# Shaping a minibinder against a DUF2007 domain-containing protein

The target, a DUF2007 domain-containing protein from Pseudomonadota: MKKLYSSDDHVELQLLKSKLAEEGIICFLKNEAPPAAGEIPPVMAQPELWVIEDQDYAKAMTILQSEMKRLREPRTAWRCPQCGERLEGQFDVCWKCGHSRT

The starting binder, an 87-residue design with three helices: SRREFMRFLREAKRSLDRAFRDLDELLESGRVSRRKYRRMRREMEEIREALEDILAAGGEDLPRLERQFRRISDKLLYVLGFIKRLQ

A model of the two together, with the target as the first chain:
Amino acid sequence: MKKLYSSDDHVELQLLKSKLAEEGIICFLKNEAPPAAGEIPPVMAQPELWVIEDQDYAKAMTILQSEMKRLREPRTAWRCPQCGERLEGQFDVCWKCGHSRT
Amino acid sequence: SRREFMRFLREAKRSLDRAFRDLDELLESGRVSRRKYRRMRREMEEIREALEDILAAGGEDLPRLERQFRRISDKLLYVLGFIKRLQ
Repeated sequence: MKKLYSSDDHVELQLLKSKLAEEGIICFLKNEAPPAAGEIPPVMAQPELWVIEDQDYAKAMTILQSEMKRLREPRTAWRCPQCGERLEGQFDVCWKCGHSRT
Repeated sequence: SRREFMRFLREAKRSLDRAFRDLDELLESGRVSRRKYRRMRREMEEIREALEDILAAGGEDLPRLERQFRRISDKLLYVLGFIKRLQ
């Protein structure tokens, strides 16, 4: 097993795990703490995403890096050809009418 | 299961609520322009509305609820990642 990624956001990790699963890569979350019942949290390790099969690491890392690059790089703003709304480059789908850029 | 899916949706809503506060802080610190702030806020409000609608329709079939969530899941991932990049 090898570590791919860590994040403070459990939802982000679940979404990334789902994208890797679409490519046939089996992952699990480590240090995934269940909701604590009203306690003052101790210093805790960040939740982590791990591949089970070492042979999948390179492919999984490539997919993860592509997703992170896509999410983090500035992209050209665009105008939806269907409804005319102007959209930030990071969005591939028009929020108003649902039209996909690609 | 449906119960686990609804729990995940509530977690996603809490993550989005935190992202709203983080976006406000980015505007106040000058790390995002007013124009980008307004666009991001509009996208996030649309996602929040969709999440609230799915949570309110908790009596529907799990496949229908999952399909409704899938329409916004990529936008949610983009928003969460974008906010963290600017922090």

The binder lay against a target helix carrying Val11, Glu12, Leu15, Leu16 and Lys19. It also reached the target's Arg70 and Leu71 and the loop residues Glu88, Phe91 and Trp95. All structures and binding effects described here were computed, and none was tested experimentally. Each candidate was made from the running best, initially the starting binder, and compared with it.

## 1. Binder positions 11 and 77

This candidate had aspartate in place of Glu11 and arginine in place of Leu77. Glu11, in the first helix, had hydrogen-bonded to target His10, while Leu77, in the third, had rested on target Glu12, Leu15 and Leu16.

The pair seemed to hurt predicted binding and was discarded. No reliable complex emerged. Putting a charge against the target's leucines may have been costly, though neither mutation was isolated.

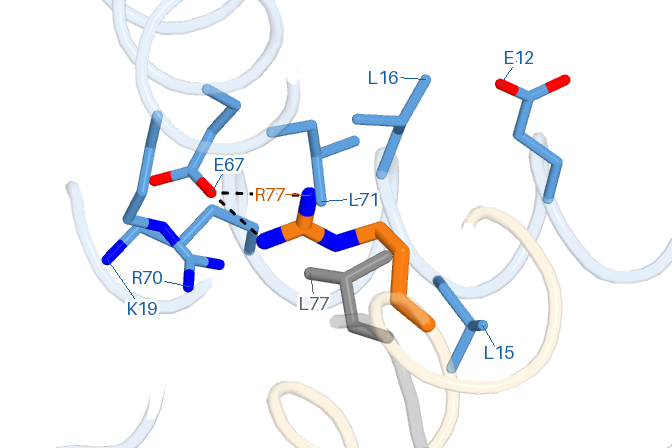
Arginine (orange) in place of binder Leu77 (gray), with target residues in blue, including Glu12, Leu15 and Leu16. In every panel, a dashed line is a polar contact in that particular model; some don't hold up in repeat predictions, and the text doesn't count them.

## 2. Binder positions 36 and 39

The second helix received methionine in place of Lys36 and phenylalanine in place of Arg39. Lys36 had grazed target Glu88, and Arg39 had formed a salt bridge with it, close to target Arg86.

The variant was predicted to bind less tightly than the running best and was dropped. Its placement was uncertain. Removing positive charge near target Glu88 was one possible cause.

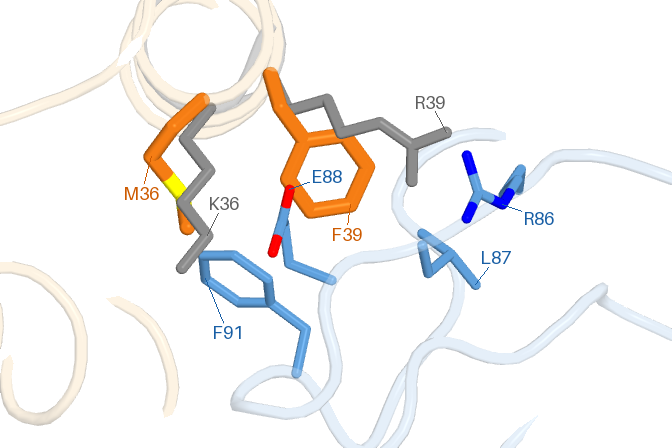
Methionine and phenylalanine in place of Lys36 and Arg39, overlaid on the earlier pose near target Arg86 and Glu88.

## 3. Binder positions 74 and 82

The mutations were serine in place of Asp74 and histidine in place of Phe82, both in the third helix. Asp74 had paired with target Lys19, and Phe82 had brushed target Leu71.

Predicted affinity diminished, so the running best stood. The model gave no dependable arrangement, but serine could not have kept the salt bridge, which might explain part of the loss.

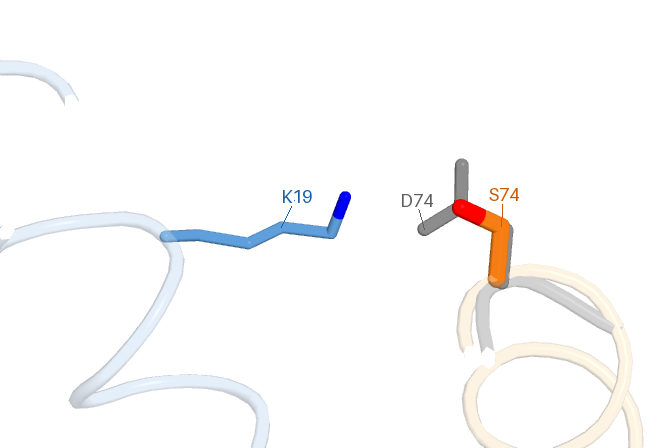
Serine in place of Asp74, overlaid on the earlier pose beside target Lys19.

## 4. Binder positions 69 and 84

The third helix took tyrosine in place of both Phe69 and Lys84. Phe69 had leaned on target Leu15. Lys84 had made a hydrogen bond to target Ser7 and a salt bridge to target Glu12.

Computed binding worsened, and neither tyrosine was kept. Without a trustworthy pose, the lost charge pair and the new hydroxyl near a leucine both remained suspects.

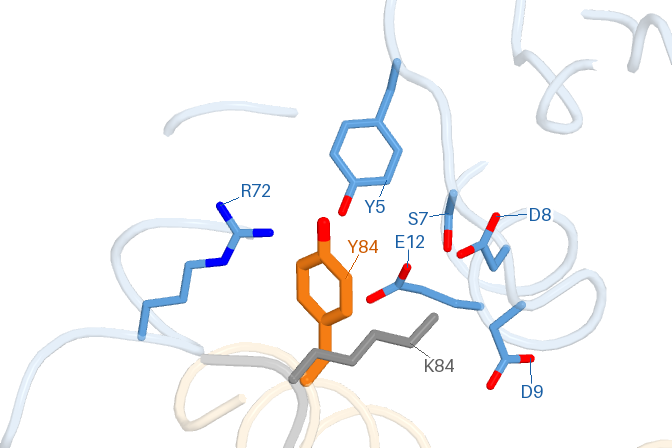
Tyrosine in place of Lys84, overlaid on the earlier pose near target Ser7 and Glu12.

## 5. Binder positions 15 and 75

This candidate carried aspartate in place of Ser15 and valine in place of Lys75. Ser15 had hydrogen-bonded to target Asp9 and touched target Val11, while Lys75 had lain against target Val93 and Trp95.

When it came to predicted binding, the pair did worse and was set aside. No convincing complex was found. The new aspartate may have repelled target Asp9, although valine could also have contributed.

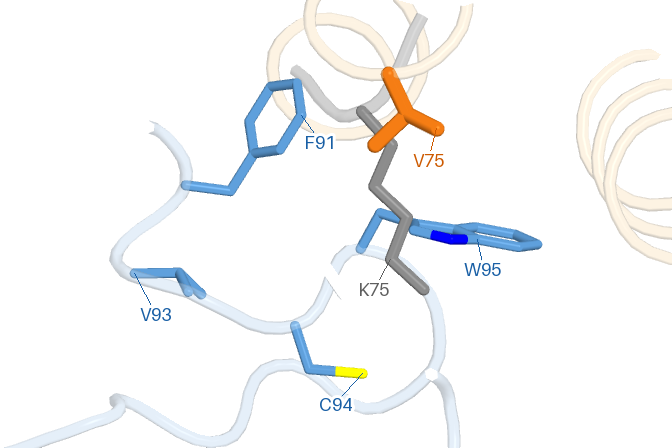
Valine in place of Lys75, with target Phe91, Val93 and Trp95.

## 6. Binder position 78

The single mutation was glutamate in place of Tyr78, a third-helix residue that had contacted target Arg70, Leu71 and Phe91.

This variant was dropped, as it was predicted to bind worse. Its pose was unresolved. A carboxylate is costly to take out of water, and it probably suited this partly nonpolar patch poorly.

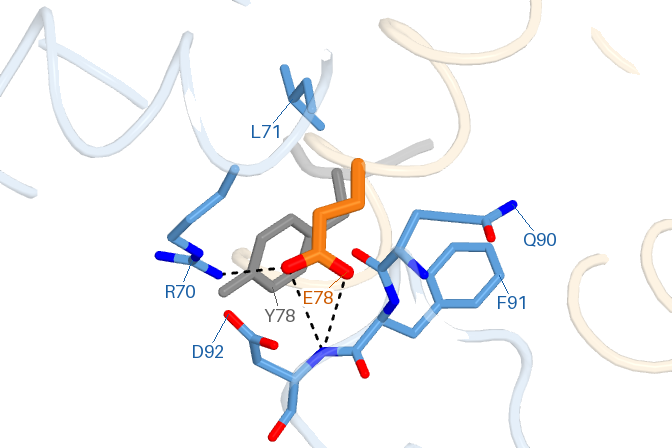
Glutamate in place of Tyr78, with target Arg70, Leu71 and Phe91.

## 7. Binder positions 81 and 85

The end of the third helix received leucine in place of Gly81 and methionine in place of Arg85. Gly81 had scarcely reached target Glu12, and Arg85 had lain against target Arg72.

The pair seemed to help predicted binding greatly, and the candidate became the running best. Leu81 packed against target Glu12, and Met85 against target Leu71 and Arg72. Binder Arg18 also gained a salt bridge to target Asp9. Leucine plausibly filled empty space and steadied the helix, while methionine removed a positive charge beside an arginine. Their shares could not be separated.

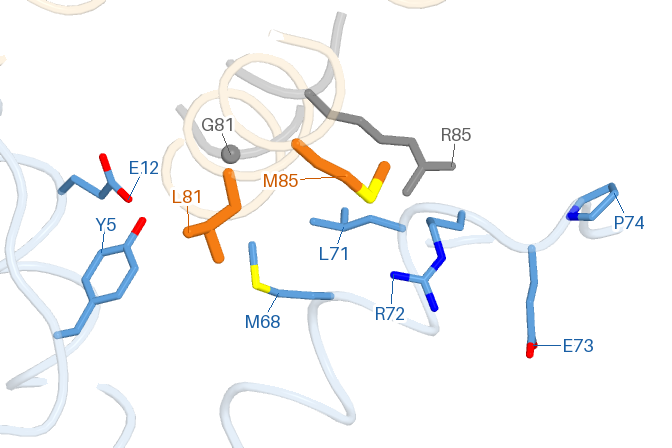
Leucine and methionine in place of Gly81 and Arg85, with target Glu12, Leu71 and Arg72.

## 8. Binder position 11

Here methionine stood in place of Glu11, the hydrogen-bond partner of target His10.

Taken alone, this variant was expected to bind about as tightly as the running best, and it was not adopted. Methionine rested against target His10, suggesting that the hydrogen bond was replaceable.

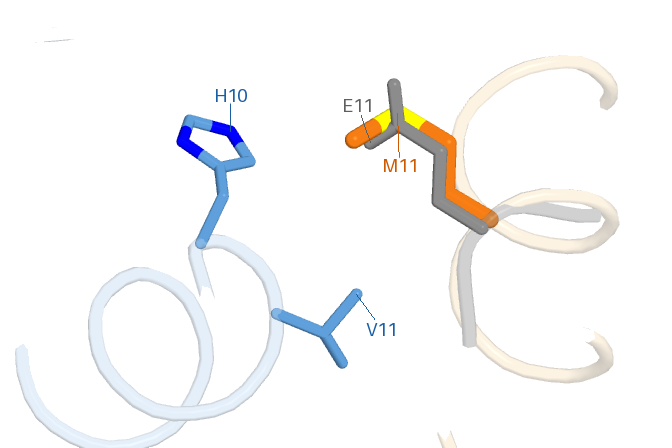
Methionine in place of Glu11, with target His10 and Val11.

## 9. Binder positions 77 and 80

The mutations were alanine in place of Leu77 and tyrosine in place of Leu80. Leu77 had covered target Leu15 and Leu16, and Leu80 had touched target Glu12.

Predicted affinity diminished sharply, and both leucines stayed. No credible pose was obtained. Alanine may have left a gap, or tyrosine may have crowded the target helix. Like the earlier arginine candidate, this one was consistent with a need for nonpolar bulk at position 77.

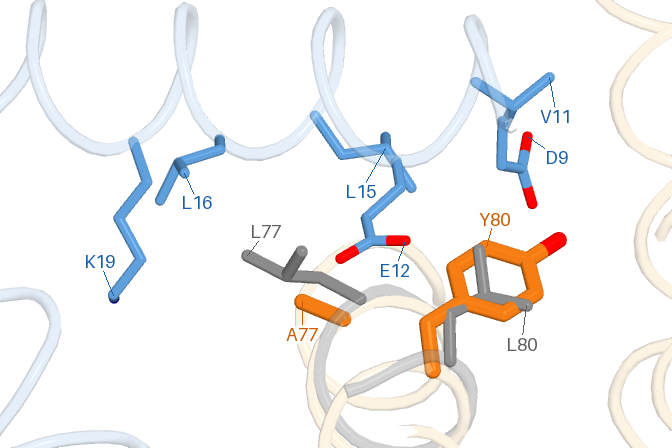
Alanine and tyrosine in place of Leu77 and Leu80, overlaid on the earlier pose near target Glu12, Leu15 and Leu16.

## 10. Binder positions 71 and 76

The third helix took threonine in place of Arg71 and alanine in place of Leu76. Arg71 had skimmed target Cys94, Trp95 and Lys96, while Leu76 had sat against target Leu15.

The computed verdict was worse binding, and the pair was rejected. Thr71 made no stable target contact, and Ala76 hardly reached target Leu15. Shortening either side chain could have loosened the fit.

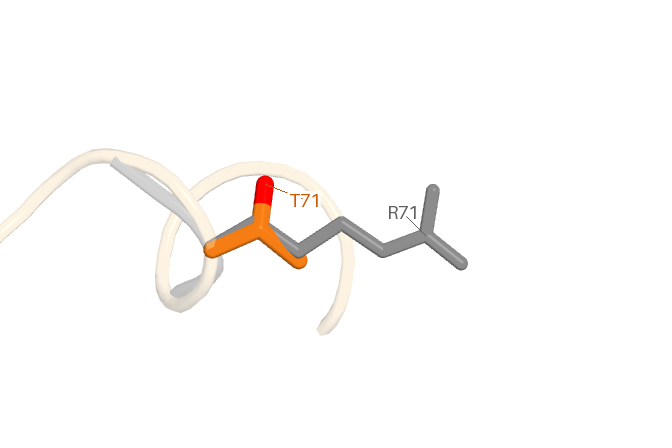
Threonine in place of Arg71, with the earlier binder overlaid on the new pose and no target residue near enough to draw.

## 11. Binder positions 8 and 76

This candidate had valine in place of Phe8 and lysine in place of Leu76. Phe8, in the first helix, had spanned target Val11, Gln14 and Leu15, and Leu76 had shared that leucine.

Predicted binding got much worse, leaving the running best unchanged. The complex could not be modelled reliably. Losing the ring and adding a charge may both have spoiled the nonpolar cover over target Leu15.

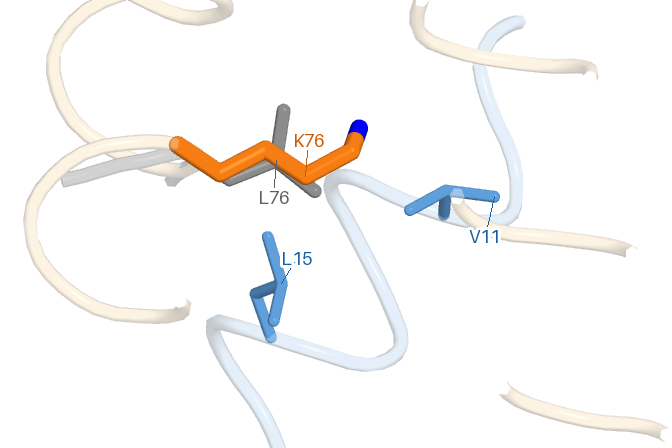
Lysine in place of Leu76, with target Val11 and Leu15.

## 12. Binder positions 8 and 42

The mutations were methionine in place of Phe8 and asparagine in place of Arg42. Phe8 had covered target Val11, Gln14 and Leu15, while Arg42, in the second helix, had formed a salt bridge with target Glu88.

The variant was predicted to bind worse and was dropped. Met8 reached only target Gln14, and Asn42 had no lasting target partner. Reduced packing, the missing salt bridge or both were probably responsible.

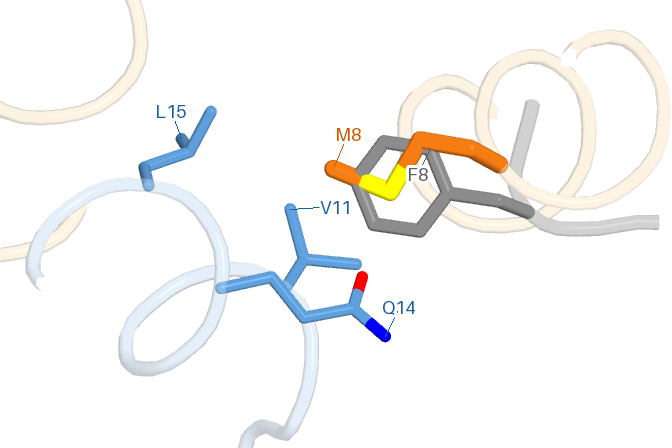
Methionine in place of Phe8, with target Val11, Gln14 and Leu15.

## 13. Binder position 78

This candidate placed alanine where Tyr78 had been, against target Leu71 and Phe91.

The mutation seemed to help predicted binding and joined the running best. Ala78 sat against target Arg70 and Leu71. Binder Glu46 gave up a hydrogen bond to target Trp95 but gained one to the backbone of target Glu88. Removing the ring perhaps let the surfaces settle together. Since glutamate had fared worse, albeit in the starting binder, the position appeared to prefer something small and uncharged.

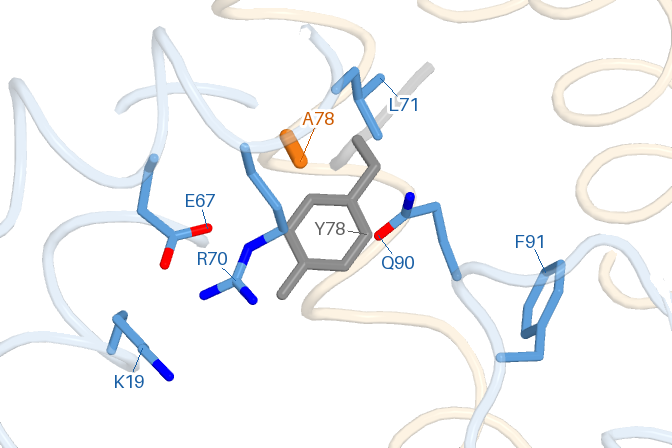
Alanine in place of Tyr78, with target Arg70, Leu71 and Phe91.

## 14. Binder positions 39 and 76

The binder received glutamate in place of Arg39 and valine in place of Leu76. Arg39 had by now come to rest on target Pro74, while Leu76 still touched target Leu15.

The variant was expected to bind about as tightly as the running best and was not retained. Glu39 had no steady target contact, whereas Val76 kept hold of target Leu15. Arg39 thus looked dispensable in this setting, and valine apparently supplied enough nonpolar surface.

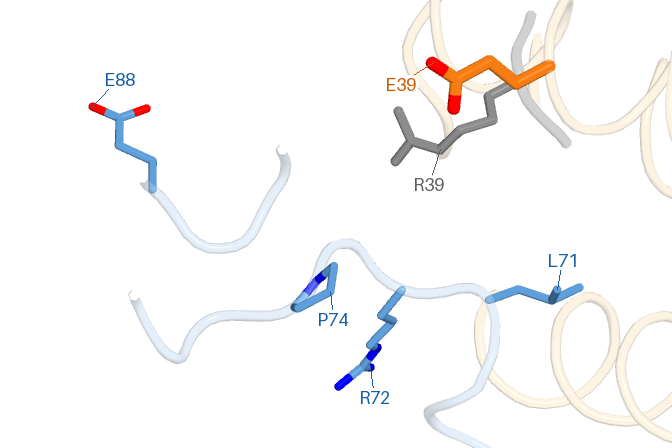
Glutamate in place of Arg39, with target Arg72, Pro74 and Glu88.

## 15. Binder positions 43 and 46

The second helix took leucine in place of Glu43 and glutamine in place of Glu46. Both glutamates had been close to the like charge of target Glu88. Glu43 had also touched target Gln90, while Glu46 had contacted target Leu87 and Phe91 and hydrogen-bonded to the Glu88 backbone.

Predicted affinity improved, and both mutations entered the running best. Leu43 added packing against target Leu71 and Phe91. Gln46 kept the old contacts and added a hydrogen bond to the backbone of target Arg86. Together they likely relieved repulsion and improved the fit.

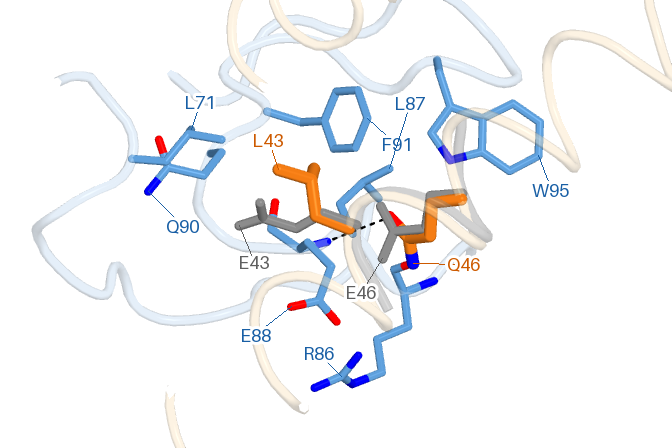
Leucine and glutamine in place of Glu43 and Glu46, with target Leu71, Arg86, Glu88 and Phe91.

## 16. Binder positions 49 and 75

The mutations were arginine in place of Glu49 and asparagine in place of Lys75. Glu49 had touched target Trp95 and sat near target Glu85. Lys75 had lain against target Gln90 and Phe91, hydrogen-bonding to the Gln90 backbone.

Computed binding improved, and the pair was kept. Arg49 formed a salt bridge with target Glu85 while still touching Trp95. Asn75 kept the backbone bond and added a hydrogen bond to target Arg70, something the valine tried earlier could not offer through its side chain. Either mutation could have driven the gain.

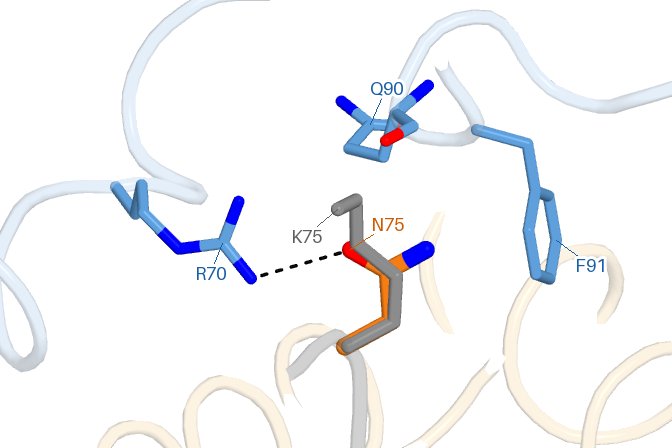
Asparagine in place of Lys75, with target Arg70, Gln90 and Phe91.

## What the predictions favored

Candidate 16 was the overall best, predicted to bind far better than the start. Its new residues were Leu43, Gln46, Arg49, Asn75, Ala78, Leu81 and Met85.

Its sequence: SRREFMRFLREAKRSLDRAFRDLDELLESGRVSRRKYRRMRRLMEQIRRALEDILAAGGEDLPRLERQFRRISDNLLAVLLFIKMLQ

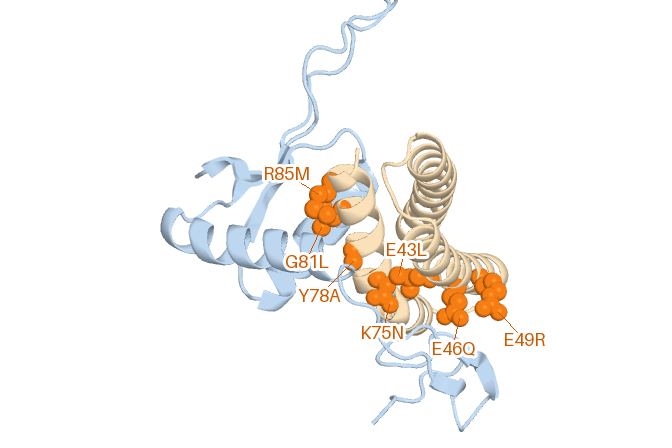
The final complex, with the target pale blue, the binder pale orange and the mutated side chains as orange spheres.

The predictions favored nonpolar cover over target Val11, Leu15 and Leu16, supplied by binder Phe8, Phe69, Leu77 and leucine or valine at 76. They also favored leucine at 81, which ended up against target Tyr5, Glu12, Leu64, Glu67 and Met68. Around target Leu71, leucine suited binder position 43, while a small, uncharged side chain suited 78.

The favored polar contacts paired binder Arg18, Arg42, Arg49, Asp74 and Lys84 with target Asp9, Glu88, Glu85, Lys19 and Glu12, respectively. Neutral amides at binder positions 46 and 75 bonded to the target backbone.

Since most mutations came in pairs, these preferences remained inferences. The predictions argued against charges or much smaller side chains over the target's Leu15 patch, glutamate at binder position 78, and acidic residues crowding target Glu85 and Glu88.